# Shaping a minibinder for a cohesin domain

A phenylalanine lies beside a tyrosine on one β-strand of our target, the cohesin domain of cell surface glycoprotein 1 from Acetivibrio thermocellus.

Target: VIMELDKTKVKVGDIITATIKIENMKNFAGYQLNIKYDPTMLEAIELETGSAIAKRTWPVTGGTVLQSDNYGKTTAVANDVGAGIINFAEAYSNLTKYRETGVAEETGIIGKIGFRVLKAGSTAIRFEDTTAMPGAIEGTYMFDWYGENIKGYSVVQPGEIVA

Starting minibinder, 78 residues: GKIHFYLAVVEDENGDLLSIEIVTEDDDVYIYYDGEPSDDFDLDEWKDAVAILEEDPEKKNQKAGKYKVIRFLPLLAL

Computed backbone of the complex, before any changes:
């Protein structure tokens, strides 16, 4: 799983677009992401509206995976913006139909999040808790169309932000 | 923090695998064991659990019924 920033040398008031992607995620059917940032330096926003992301706000737009209407979709979100945490999950609902009738969506965009720069200084945006395990409380993990955790995938963190 | 099951993988009565969201109204988790509701859930005891789901008009892909829990993918409340 990959996070890319459109820019890392920025000014106060600038908006950074974080693009979250998967590549070669075998039989991908869903994910949970835990993203950590410094809430004194950055404000998480919805890119389409510019509005602040709140506890129950769906944080991403512009995804290319998990977009078919054929299998249904299950989503969950529990952000803690006071602690600088974006935490959400998305999956196809009918895993058997997806597996039996679809094409595995193994490469593409999960979505994009906006971050408004609040203060000068250095900061970072990171995937956190990247260990995939059953019963993880707040974690980043991937699962396949058999409902099994995908293990051994690489986590590519973005570069440091300088404002 | 309290435990909310945001996403689970379940098996329906036809043997089909589904991902579903489980949300409690009052921070209680209701998982039925042997047809009885439980307000005390242990993640280590989720195997052999049966989720009993009510119809939710906001979740059009979630039908009311009994589902065998295969795996929990918990998004826990903070």
């Amino acid at each position: 799983v990959i996070m890319e920033l459109d820019k890392t040398k920025v000014k106060v008031g600038d908006i950074i677009t974080a693009t979250i992607k998967i590549e070669n995620m075998k039989n991908f059917a869903g994910y949970q992401l835990n993203i950590k940032y410094d809430p004194t330096m950055l404000e998480a926003i919805e890119l389409e509206t510019g509005s602040a992301i709140a506890k129950r706000t769906w944080p991403v737009t512009g995804g290319t995976v998990l977009q078919s209407d054929n299998y249904g979709k299950t989503t969950a979100v529990a952000n803690d913006v006071g602690a600088g945490i974006i935490n959400f999950a998305e999956a196809y609902s009918n895993l058997t139909k997806y597996r039996e009738t679809g094409v595995a969506e193994e490469t593409g965009i999960i979505g994009k999040i906006g971050f408004r720069v609040l203060k000068a200084g250095s900061t970072a945006i990171r995937f956190e808790d990247t260990t995939a395990m059953p019963g993880a409380i707040e974690g980043t993990y991937m699962f396949d169309w058999y409902g099994e955790n995908i293990k051994g995938y690489s986590v590519v963190q973005p570069g440091e932000i300088v404002a | 923090g309290k435990i909310h099951f945001y996403l689970a993988v379940v098996e329906d009565e036809n043997g089909d695998l589904l991902s579903i969201e489980i949300v409690t109204e009052d921070d209680d988790v209701y998982i039925y064991y042997d047809g009885e509701p439980s307000d005390d859930f242990d993640l280590d005891e989720w195997k052999d659990a049966v989720a009993i789901l009510e119809e939710d008009p906001e979740k059009k892909n979630q039908k009311a019924g009994k589902y065998k829990v295969i795996r929990f993918l918990p998004l826990l409340a903070l």

All structures and binding outcomes here are computed estimates, not measurements. Each trial makes replacements in the binder's parent sequence, the best design so far.

## Trial 1

Problem: With L75F/L78K swapped in, is the binder predicted to hold the target any differently?

Solution: Not really; it fares equally poorly. Neither version of the terminal loop yields a reliable placement on the target.

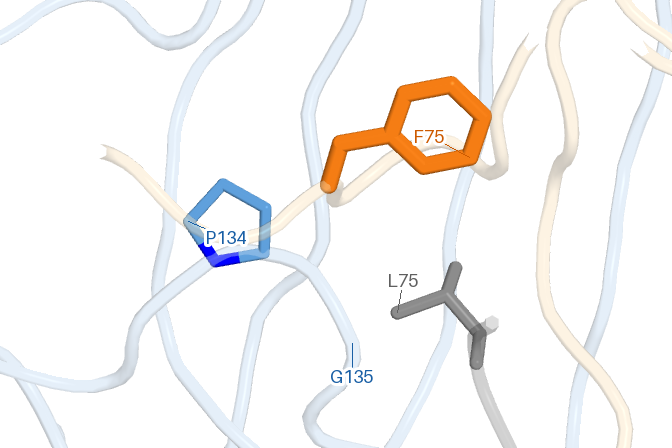
L75F near target Pro134 and Gly135, with the old binder overlaid on the new pose, the old side chain gray, the new orange and target residues blue. Each close-up shows one of several predicted models, with close polar atoms joined by dashes; the text follows the consensus of the predictions, so the two can differ.

## Trial 2

Problem: Would you expect S19Y/R71Q to help engagement?

Solution: No, predicted engagement stays just as poor. With or without these strand replacements, the binder's position is too uncertain to interpret.

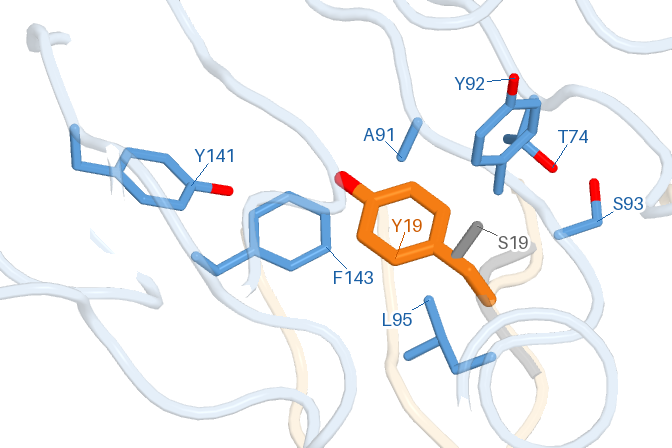
S19Y with target residues including Thr74, Tyr92 and Ser93.

## Trial 3

Problem: Does L17F/L75K compromise predicted binding?

Solution: No, it matches the poor parent sequence. An aromatic ring in strand 2 and a positive charge in the terminal loop leave the docking unresolved.

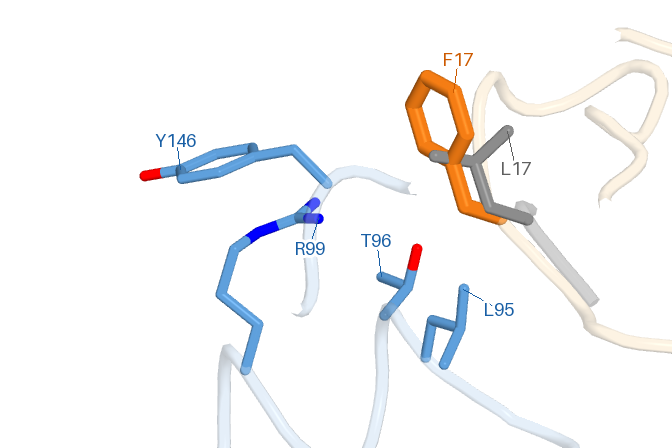
L17F with target Leu95, Thr96, Arg99 and Tyr146.

## Trial 4

Problem: Does swapping in L76Q change the modelled hold?

Solution: Yes, the binder is predicted to hold on better. It now has a credible placement, with its Gln76 against target Ile85 and Glu138. A polar amide may suit this partly charged surface better than leucine. L76Q is carried forward.

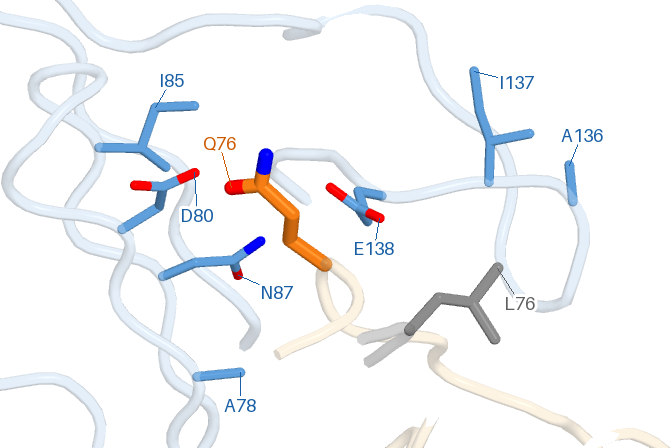
L76Q with target residues including Ile85, Asn87 and Glu138.

## Trial 5

Problem: Should V10L/L18M help the binder engage?

Solution: Yes, the predicted gain is large. Binder position 10 has no steady target contact before or after. At position 18, leucine rests on target Asn94, whereas methionine only grazes Ser93 and Leu95.

Elsewhere, binder Phe5 and Gln76 gain target Ala78 and Ile70 gains Gly147, while binder Val9 and Pro74 leave target Gly147 and Gly135. The binder may be seated better, but neither replacement can be credited alone. Both are kept.

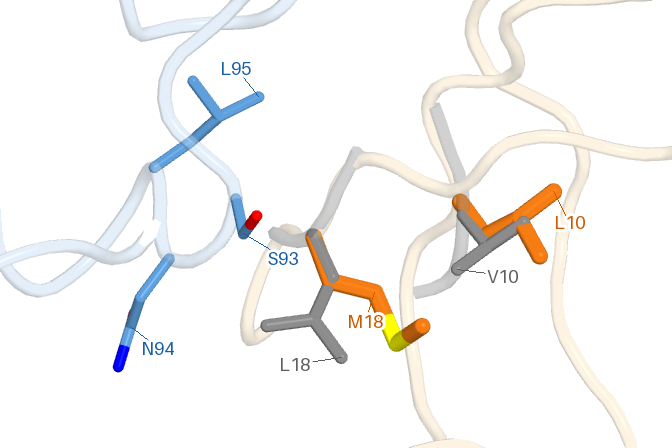
V10L/L18M with target Ser93, Asn94 and Leu95.

## Trial 6

Problem: Does M18L/Q76E compromise binding relative to the parent sequence?

Solution: Yes, predicted binding is worse. Binder position 18 keeps its light contacts. Glu76 forms salt bridges with target Lys55 and Arg56, but loses glutamine's packing on Ile85 and Asn87 and the backbone hydrogen bond to Asn87. Binder Glu21 also loses its bridge to Arg56, so the new charge may compete with an existing pairing.

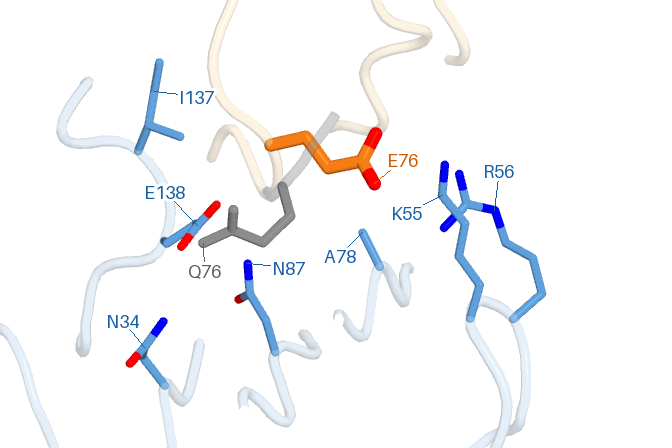
Q76E with target residues including Lys55, Arg56 and Asn87.

## Trial 7

Problem: If we swap in D48K/K63L, does the hold change?

Solution: Yes, it is predicted to be far better. Neither binder position, in the helix and strand 4 respectively, steadily touches the target before or after, so any effect is presumably indirect.

Binder Ser19, Tyr33 and Asp34 gain packing on target Thr74, Ser93 and Gly72 respectively, while binder Leu7 and Gln76 leave target Ala91 and Ile85. Both replacements join the parent sequence.

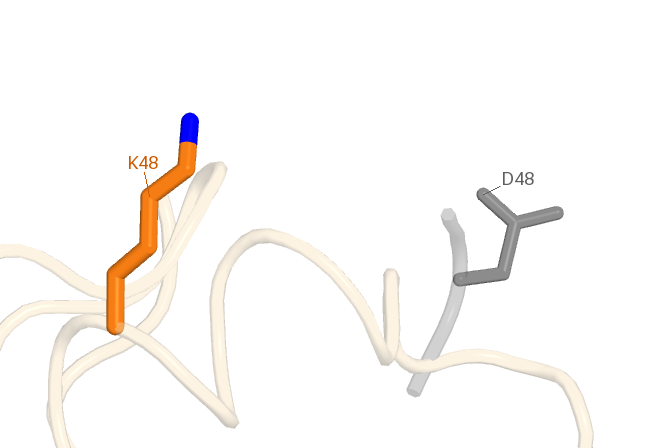
D48K, with the old binder overlaid on the new pose and no target residue near enough to draw.

## Trial 8

Problem: Would you expect R71L/Q76Y to aid engagement?

Solution: No, it is predicted to hinder it severely, leaving no dependable placement. In the parent sequence, Arg71 forms a salt bridge with target Glu148 and hydrogen bonds with Tyr141 and the Gly147 backbone. Leucine's side chain can do neither, though the binder's bulky Tyr76 may also contribute.

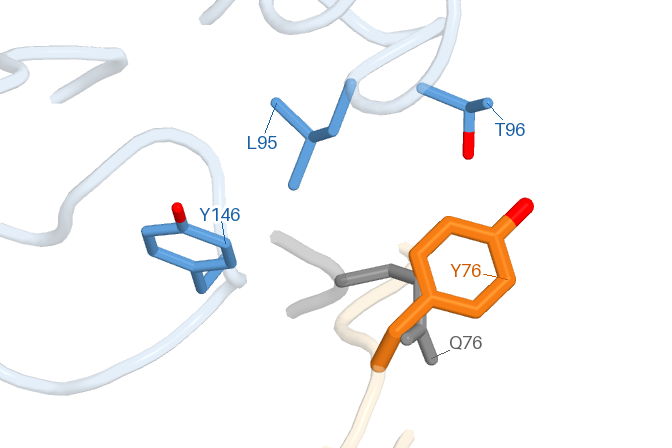
Q76Y near target Leu95, Thr96 and Tyr146, with the old binder overlaid on the new pose.

## Trial 9

Problem: Does M18N/S19Q compromise computed binding?

Solution: Yes, greatly. Binder Asn18, like methionine, only brushes the target. Gln19 keeps the backbone bonds but loses serine's side-chain hydrogen bonds to target Thr74 and the Tyr92 backbone. Binder Leu7 also leaves target Thr74, Glu90 and Phe143. A longer side chain at 19 may fit badly, although the pair is not separated.

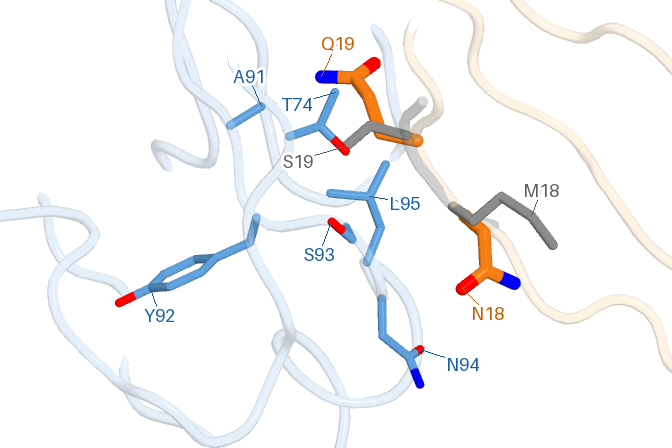
M18N/S19Q with target residues including Thr74, Tyr92 and Ser93.

## Trial 10

Problem: Does the R71I/L78D variant hold on any differently?

Solution: Yes, its predicted hold is far weaker. Binder Ile71 lies against target Phe143, Gly147 and Glu148 without arginine's polar bonds. Binder position 78, previously without steady contact, gains a salt bridge to target Lys55, while binder Leu17 and Ser19 lose hydrogen bonds to target Thr96 and Thr74. The new contacts apparently cannot offset the losses.

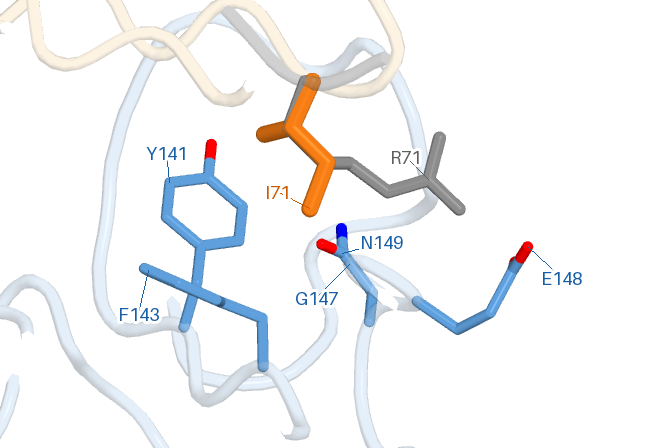
R71I with target residues including Tyr141, Phe143, Gly147 and Glu148.

## Trial 11

Problem: Would F5R be expected to help engagement?

Solution: No, predicted engagement is about the same. Binder Phe5 rests on target Arg56 and Ala78. Arginine keeps only Arg56, bringing like charges together, and binder Glu21 loses its salt bridge there. The contacts do not explain why this costs so little. The parent sequence stays.

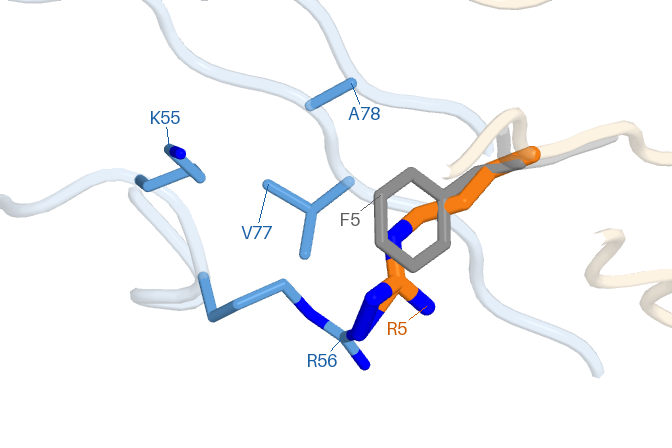
F5R with target Lys55, Arg56, Val77 and Ala78.

## Trial 12

Problem: Is predicted binding compromised by L17I/L75I?

Solution: Yes, slightly. Binder Ile17 keeps its backbone bonds to target Leu95 and Thr96 but loses Tyr146. Binder Ile75 retains target Gln32, Ala76, Val77, Ala78 and Asn87 but loses Phe88. Isoleucine branches nearer the backbone than leucine, which may limit its reach at either site.

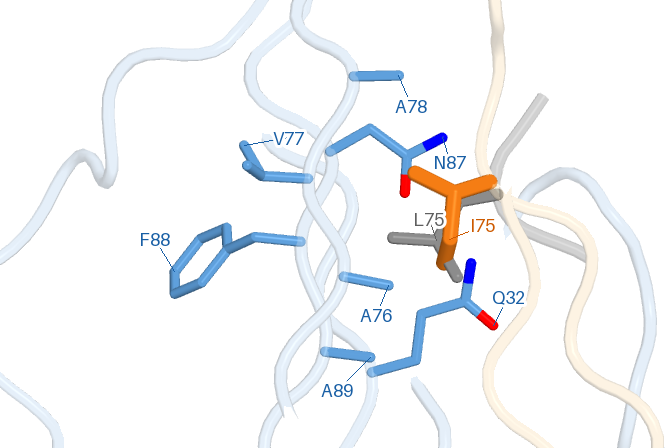
L75I with target residues including Gln32, Ala76, Asn87 and Phe88.

## Trial 13

Problem: With S19Y/P74N swapped in, does the hold differ?

Solution: Yes, the modelled hold is far worse, and no trustworthy placement remains. Tyrosine may be too large where binder Ser19 bonds to target Thr74 and Tyr92. Replacing the binder's rigid Pro74 may also loosen the backbone that bonds to target Gln32.

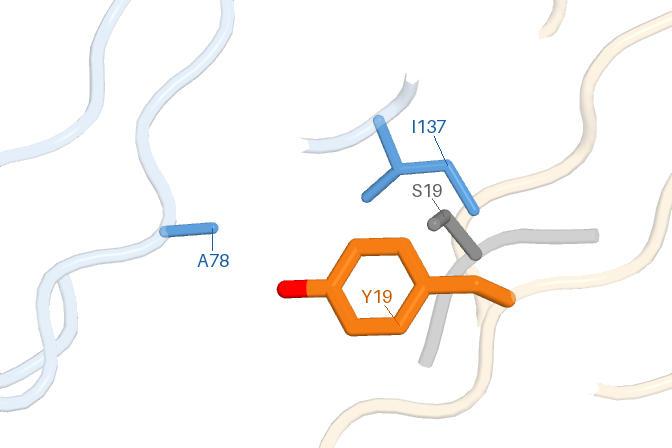
S19Y near target Ala78 and Ile137, with the old binder overlaid on the new pose.

## Trial 14

Problem: Should we expect E55K to help engagement?

Solution: No, predicted engagement seems unaffected. This binder helix position makes no steady target contact with either charge. Packing shifts elsewhere, including binder Leu75 leaving target Gln32 and Asn87, have little net effect. The replacement is not kept.

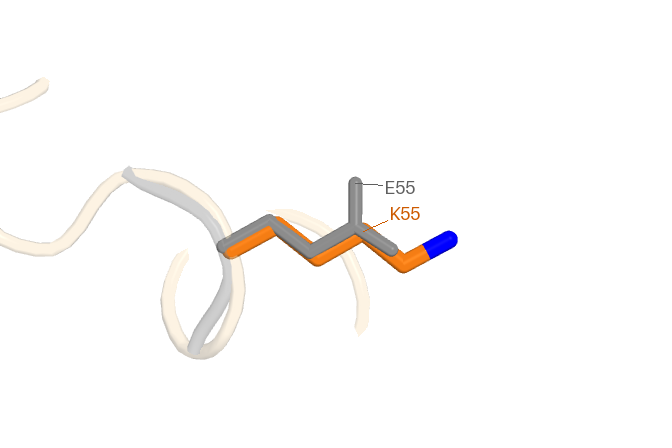
E55K, with no target residue near enough to draw.

## Trial 15

Problem: Does D34Y compromise predicted binding?

Solution: No, it roughly matches the parent sequence, which stays. Binder Asp34 touches target Gly72 and hydrogen-bonds to the Lys73 backbone. Tyrosine gives up that bond and spreads across target Tyr71, Gly72, Ser93 and Asn94, perhaps an even trade.

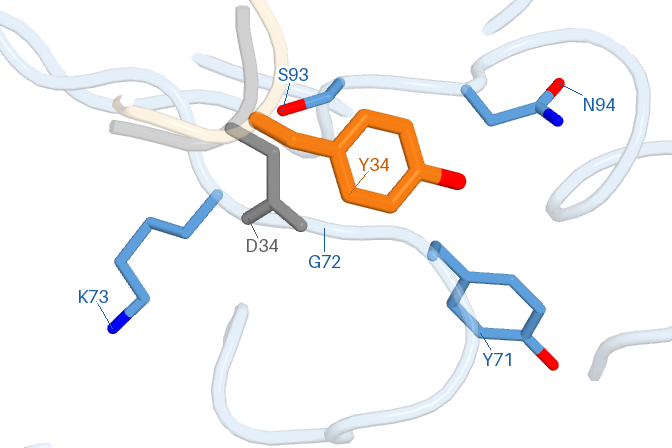
D34Y with target Tyr71, Gly72, Lys73, Ser93 and Asn94.

## What the target wants

The best design carries V10L/L18M/D48K/K63L/L76Q and is predicted to bind far better than the start, with a confidently modelled interface.

Final sequence: GKIHFYLAVLEDENGDLMSIEIVTEDDDVYIYYDGEPSDDFDLDEWKKAVAILEEDPEKKNQLAGKYKVIRFLPLQAL

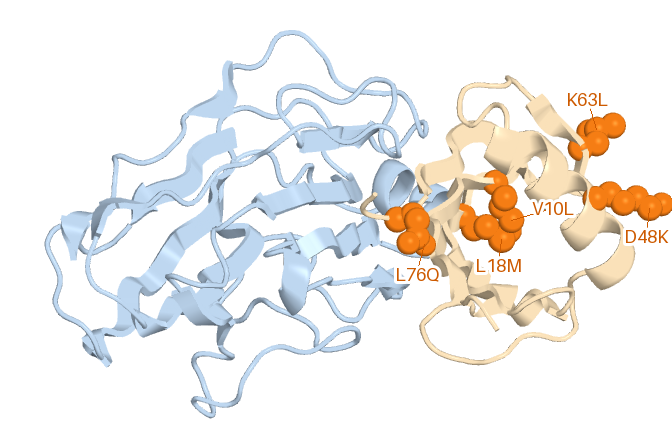
The final complex, with the target pale blue, the binder pale orange and side chains that differ from the start as orange spheres.

The predictions favor hydrophobic side chains across the target's strands: binder Leu7, Val9 and Leu73 around target Phe143, and binder Leu75 reaching target Ala76 and Phe88. Binder Leu17 adds packing on target Tyr146 and backbone bonds to Leu95 and Thr96.

They also favor specific polar residues: a small serine at binder position 19 for target Thr74 and Tyr92, arginine at 71 for target Tyr141, Gly147 and Glu148, and neutral glutamine at 76 beside target Asn87. Binder positions 5, 34 and 55 tolerate the replacements tried, and positions away from the interface can matter greatly.

The predictions argue against larger side chains at binder position 19, hydrophobic ones at 71, and glutamate or tyrosine at 76, although each warning rests on paired replacements. A new salt bridge is no guarantee of a predicted gain when established contacts are lost along the way.